User: The target is a dehydratase from Sphingomonas.

Target sequence: MAGRYWEDWTVGDRIEHEIRRTVTETDNLLFSTITHNPQPLHLDAEAAAASEFGRVLVNGTFTFSLMVGLSVGDTTLGVLVANLGYDKLVMPAPVFIGDTMRASTEVAELRESRSRPTAGLVTFRHELHNQRDQLVCQCLRTALIQRRPA

Starting minibinder: SDDWEELLSLVGEEAQDFLEDLGYDPDDEDQTTASAYDLIEDYLEENYDPDDEYIIDAFFFNGRVLTLRIFRRKS

The predicted pose of the binder on its target:
Amino acid sequence: MAGRYWEDWTVGDRIEHEIRRTVTETDNLLFSTITHNPQPLHLDAEAAAASEFGRVLVNGTFTFSLMVGLSVGDTTLGVLVANLGYDKLVMPAPVFIGDTMRASTEVAELRESRSRPTAGLVTFRHELHNQRDQLVCQCLRTALIQRRPA
Amino acid sequence: SDDWEELLSLVGEEAQDFLEDLGYDPDDEDQTTASAYDLIEDYLEENYDPDDEYIIDAFFFNGRVLTLRIFRRKS
Repeated sequence: MAGRYWEDWTVGDRIEHEIRRTVTETDNLLFSTITHNPQPLHLDAEAAAASEFGRVLVNGTFTFSLMVGLSVGDTTLGVLVANLGYDKLVMPAPVFIGDTMRASTEVAELRESRSRPTAGLVTFRHELHNQRDQLVCQCLRTALIQRRPA
Repeated sequence: SDDWEELLSLVGEEAQDFLEDLGYDPDDEDQTTASAYDLIEDYLEENYDPDDEYIIDAFFFNGRVLTLRIFRRKS
């Protein structure tokens, strides 16, 4: 599904994104390496085994990126002008290799843009849950979304 | 064309101070990126021609503005 123009959203709209994603060892290794995060918790199986988690902990910034990415196809694809910011980012539960993620998005706020009359603001509440229905990531994301062309 | 004039360019603490002077309170749980954007739009309407076109090039994270640049389209 493509994204929706600003006028097509209503506060309270909720989407359960259909693509589920199992987090792999490759995901965590590649993401941590290309973003230059050398934390042993993410990359050193012996250090991780000695930690309070007992196993390699998936990089939380990968989890955050995945949550937003899983939402794109149903929300902002093709109509995003800009991401303006994120609020209240939390990661209430750890993510481990082999966890299967599902994402959902709710529209928390709509606002017109006075400076950009061809666009408007949407505040999305993004959530990511694992295969046990535990919340592993949540944030508010404010985006500048294209209005329908004249 | 690429004809945009820069009205404002602030980073870090200066950007945060500017936004707070406009009335943004980062400790108010009801204030978000969208409410901050609205305050900047109020500033533009109070200080510049509301009929001009502007780009607010800003990025916010967890109640803090990291960068704030404002451009106006040249006529």

All structures and binding effects here are predicted from computer models, not measured.

Does A34I+T67N make the binder stick better? Binder Ala34 only grazes the target around Arg111 and Leu121, and Thr67 has no steady contact.

Reply: Yes, predicted binding improves, and this variant becomes the baseline. Ile34 packs against target Glu109, Arg111 and Leu121, while Asn67 stays clear. The larger hydrophobic side chain probably fills space that alanine leaves empty, though the edits aren't tested separately.

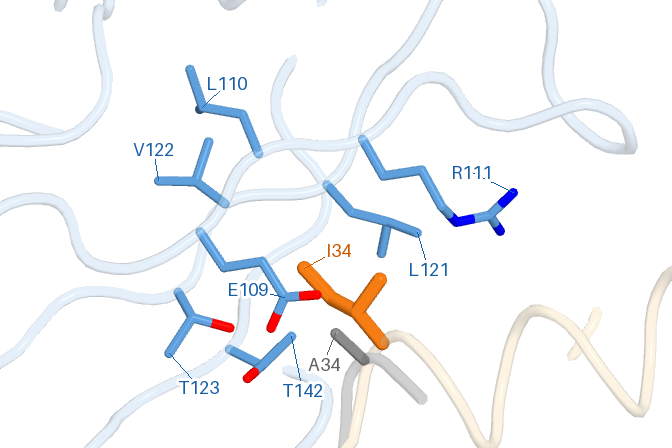
A34I near target Glu109, Arg111 and Leu121, with the old side chain gray, the new one orange and target residues blue. Only one of the repeated predictions is pictured each time, with dashes for its possible hydrogen bonds; the text counts only contacts that most of the models share.

User: Rate V11S+A58M+F60I as positive, negative or null for affinity. Binder Val11 has no steady contact, Ala58 brushes target Leu84, and Phe60 forms backbone hydrogen bonds with target Leu84 and Tyr86.

Reply: Positive, by prediction, so all three carry forward. Ile60 keeps those bonds, Met58 brushes target Asn83 and Leu84, and binder Glu29 and Thr33 regain contacts lost in the previous variant. Isoleucine suits strands and may steady this one, but the contacts single out no edit.

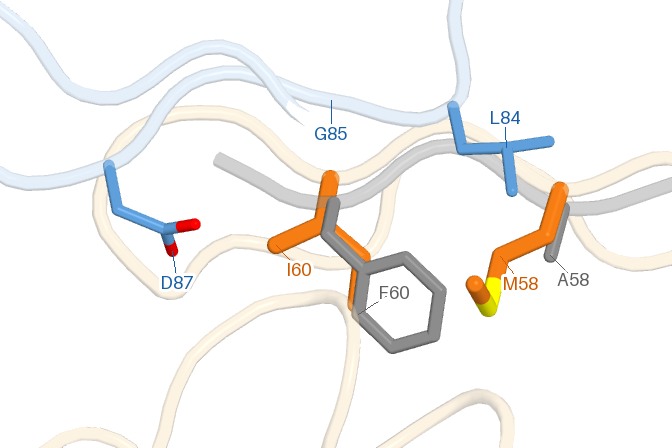
F60I and A58M near target Leu84, Gly85 and Asp87.

User: Does T32Y+F59N+N62E make a better or worse binder? Binder Thr32 grazes target Asp87, Glu109 and Leu140. Phe59 packs on target Leu84, Gly85 and Tyr86, and Asn62 hydrogen-bonds to the backbone of target Tyr86, Lys88 and Leu89.

Reply: A far worse binder in the model, with no reliable placement. Losing Phe59's hydrophobic packing or Asn62's hydrogen bonds could each explain it.

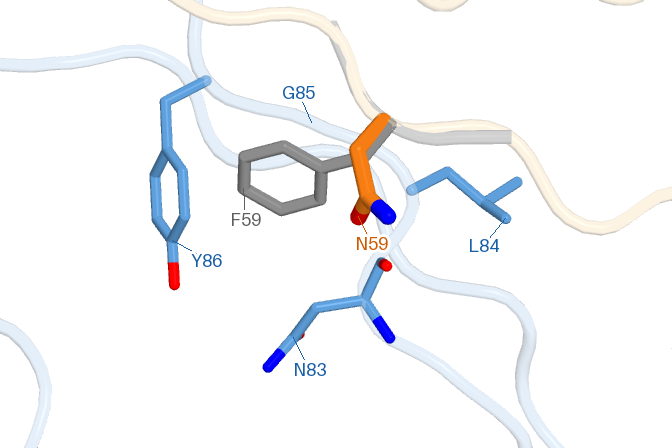
F59N overlaid on the baseline pose, beside target Asn83 to Tyr86.

User: Does I34D+E41R+E45Q improve binding? Binder Ile34 packs on target Glu109, Arg111 and Leu121. Glu41 and Glu45 form salt bridges with target Arg114, and Glu41 also hydrogen-bonds to target Ser113 and Ser115.

Reply: No, predicted binding is much worse, and no convincing complex emerges. The edits plausibly remove hydrophobic packing while replacing attraction to Arg114 with repulsion.

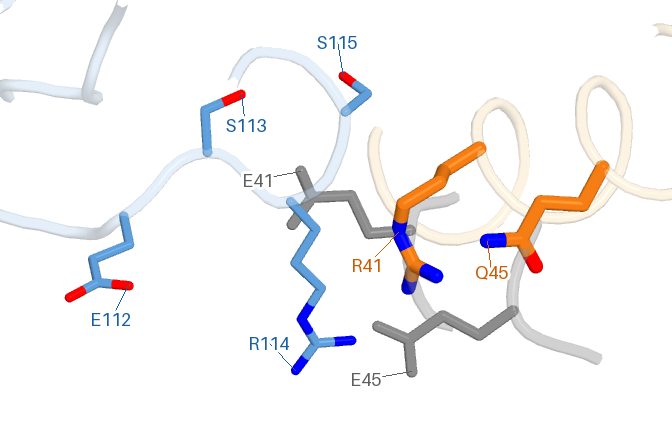
E41R and E45Q near target Ser113, Arg114 and Ser115.

User: How does D42W+N62S rate? Binder Asp42 pairs with target Arg114, and Asn62 bonds to the target backbone at Tyr86, Lys88 and Leu89.

Reply: Strongly negative for predicted affinity, with the binder's position left uncertain. Tryptophan cannot form a salt bridge, and serine may be too short to replace asparagine's bonds.

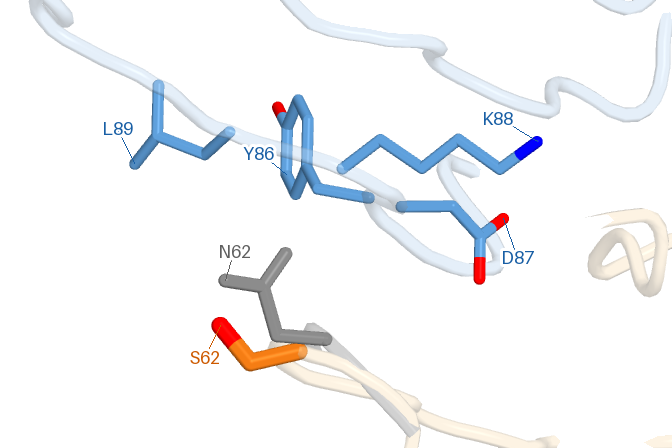
N62S overlaid on the baseline pose, beside target Tyr86 to Leu89.

User: Better or worse with D42F+Y54M? Binder Asp42 has that salt bridge to target Arg114, while Tyr54 packs on target Ser115 and pairs with its backbone.

Reply: Far worse, the model predicts, again without a dependable pose. Both aromatic replacements of Asp42 accompany a steep drop, suggesting that a small acid suits this spot, but neither comes alone.

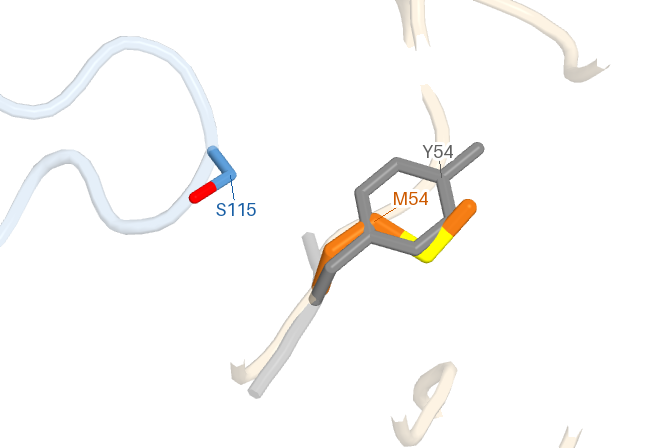
Y54M overlaid on the baseline pose, beside target Ser115.

User: Does L44M+F59W tighten binding? Binder Leu44 skims target Ser115, and Phe59 lies against target Leu84, Gly85 and Tyr86.

Reply: No, it is predicted to weaken it. Met44 still skims Ser115 and Trp59 additionally reaches target Asn83, but binder Glu53 loses its salt bridge to target Arg116. The bigger ring may shift the binder enough to cost contacts elsewhere.

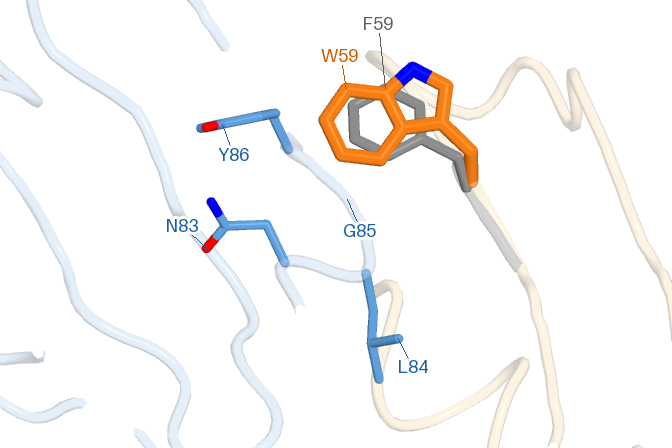
F59W against target Asn83 to Tyr86.

User: Rate F61N+G63A. Binder Phe61 packs against target Phe64, Tyr86 and Leu89, and Gly63 lightly touches target Asp87.

Reply: Very negative, as modelled, with no trustworthy bound arrangement. Polar asparagine is probably a poor match for that hydrophobic patch, and alanine may also strain the binder's loop.

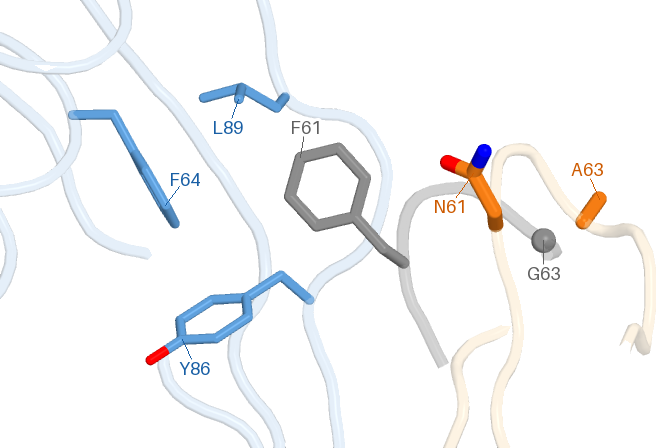
F61N and G63A near target Phe64, Tyr86 and Leu89.

User: What kind of binder does D2S+E45D+M58P give? Binder Asp2 has no steady contact, Glu45 packs and pairs with target Arg114, and Met58 brushes target Asn83 and Leu84.

Reply: A worse one, by prediction. Asp45 keeps the salt bridge and Pro58 packs on Leu84, but binder Asp38 lets go of Arg114. Proline lacks a backbone amide hydrogen and may distort the binder's strand.

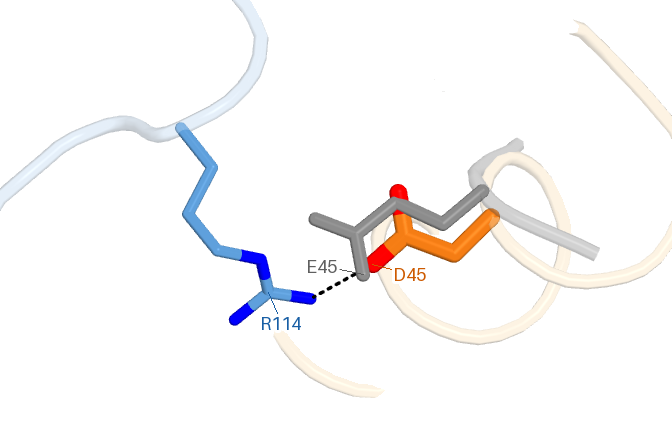
E45D beside target Arg114.

User: Does E45I+F61A help the binder stick? Binder Glu45 pairs with target Arg114, and Phe61 sits against target Phe64, Tyr86 and Leu89.

Reply: No, computed binding is far worse. Ile45 packs on Arg114 without a salt bridge, binder Asp38 loses its own, and Ala61 merely grazes Tyr86. With both Phe61 replacements faring badly, the ring looks important, although lost charge pairing may contribute.

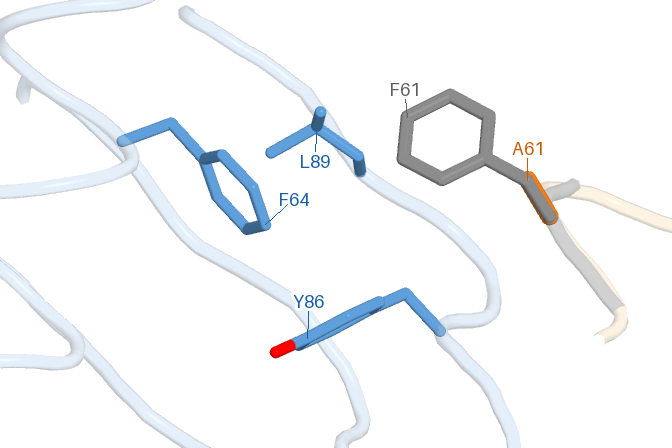
F61A near target Phe64, Tyr86 and Leu89.

User: Positive, negative or null for S35D+I55D+L66M? Binder Ser35 and Leu66 have no steady contacts, and Ile55 packs on target Arg116.

Reply: Positive in the prediction, making this the new baseline. Asp55 forms a salt bridge with Arg116, and Asp35 forms one with target Arg111 despite lying near the like-charged target Glu109. Met66 stays off the interface. The added acids likely complement this arginine-rich surface.

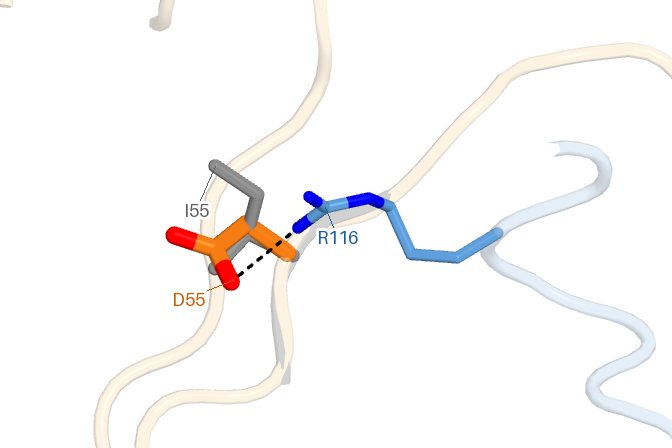
I55D beside target Arg116.

User: Is the binder better or worse with I34A+I60F? Binder Ile34 now packs on target Glu109, Arg111, Leu121 and Thr142, and Ile60 pairs with the backbone of target Leu84 and Tyr86.

Reply: Worse, according to the model. Ala34 keeps substantial contact only with Arg111. Phe60 retains the backbone bonds, but binder Phe59 slips off Leu84. This supports the idea that position 34 needs bulk, without excluding an effect at 60.

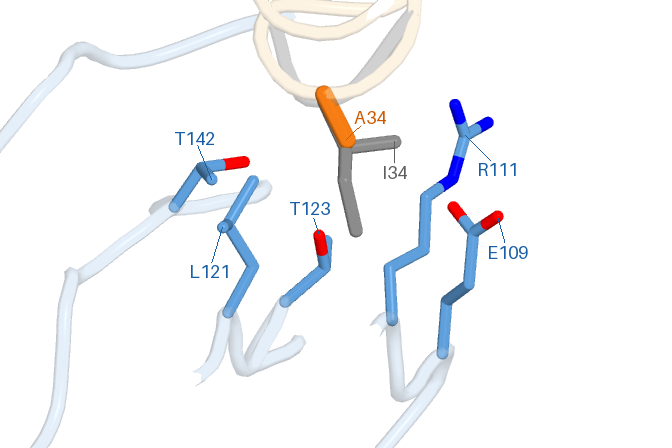
I34A near target Glu109, Arg111, Leu121 and Thr142.

User: Does D30N+Q31L+E45D strengthen binding? Binder Asp30 and Gln31 have no steady contacts, while Glu45 packs and pairs with target Arg114.

Reply: No, predicted binding stays roughly where it is, and the baseline stands. Asp45 preserves the salt bridge, so either acid seems to serve. That makes M58P the likelier cause of the earlier drop involving E45D.

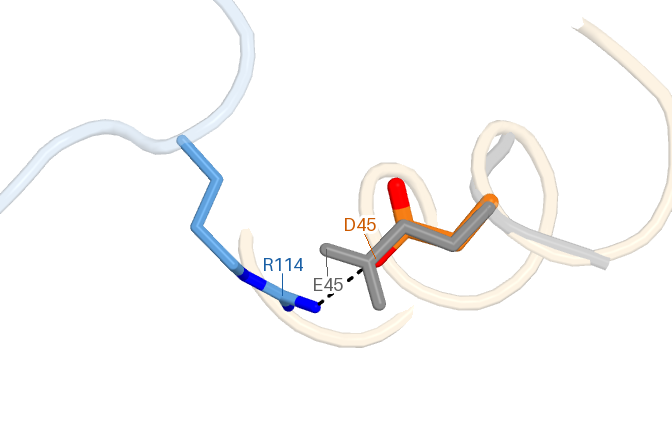
E45D next to target Arg114.

User: Rate E41R+E45K. Both binder glutamates pair with target Arg114, and Glu41 also hydrogen-bonds to target Ser113 and Ser115.

Reply: Sharply negative for expected affinity, and the model cannot place the binder confidently. The new positive charges probably repel Arg114, and arginine cannot accept the hydrogen bonds that glutamate does.

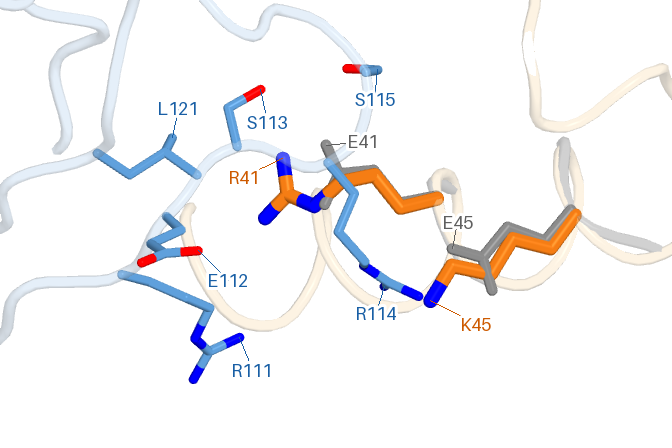
E41R and E45K overlaid on the baseline pose, near target Arg111 to Ser115.

User: Does D38G+F71Y give a better or worse binder? Binder Asp38 has a salt bridge and a backbone hydrogen bond to target Arg114, and Phe71 has no steady contact.

Reply: Neither; predicted binding is comparable, so the baseline stays. Gly38 keeps the backbone bond but not the salt bridge. Binder Glu41 replaces Asp35 as a partner for target Arg111. Neighboring acids may cover for Asp38.

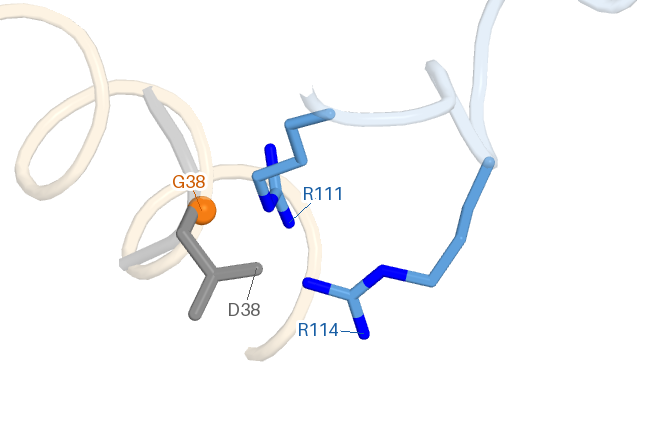
D38G near target Arg111 and Arg114.

User: Does E41R+E53D+I60V make it stick better? Binder Glu41 bonds to target Ser113, Arg114 and Ser115. Glu53 pairs with target Arg116 and packs on target Pro117, and Ile60 pairs with the backbone of target Leu84 and Tyr86.

Reply: No, modelled binding is much worse, with no credible pose. The other edits are conservative, so the charge reversal is the main suspect. Every variant containing E41R falls steeply, though it never appears alone.

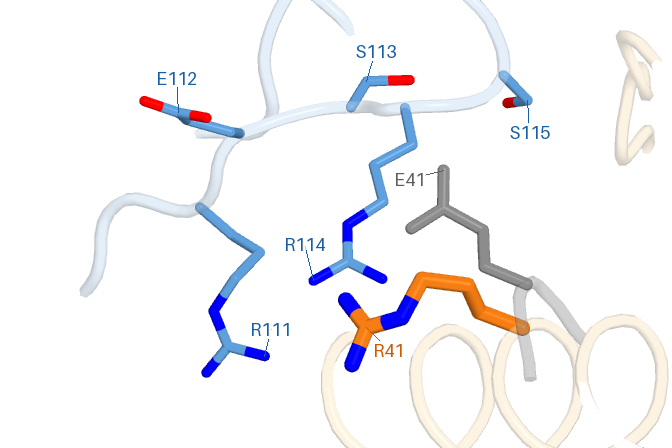
E41R near target Ser113, Arg114 and Ser115.

User: Which design is best overall, and what does this target want?

Reply: The best carries V11S+A34I+S35D+I55D+A58M+F60I+T67N+L66M. It is predicted to bind far better than the starting design, with a confidently modelled interface.

Its sequence is: SDDWEELLSLSGEEAQDFLEDLGYDPDDEDQTTIDAYDLIEDYLEENYDPDDEYDIDMFIFNGRVMNLRIFRRKS

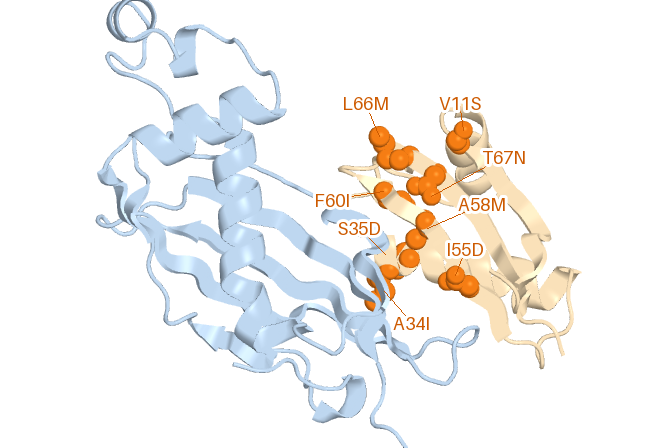
The final complex, with the target pale blue, the binder pale orange and side chains that differ from the start as orange spheres.

The predictions favor a binder strand that pairs with the backbone of target Leu84 and Tyr86. Isoleucine at binder position 60 is flanked by phenylalanines at 59 and 61, which cover target Leu84, Tyr86, Phe64 and Leu89, while binder Asn62 bonds to the adjoining target loop. On the binder's helix, a bulky hydrophobic residue at 34 packs against target Leu121 and its neighbors.

They also favor acids facing the target's arginines: binder Asp35 for Arg111; Glu41, Asp42 and either acid at 45 for Arg114; and Glu53 and Asp55 for Arg116. Binder Asp38 appears dispensable.

Because the edits come in groups, individual blame is inferred, but the predictions argue against positive charges at binder positions 41 and 45, aromatics at 42, proline at 58, smaller side chains at 34 or 61, and replacing Phe59 or Asn62.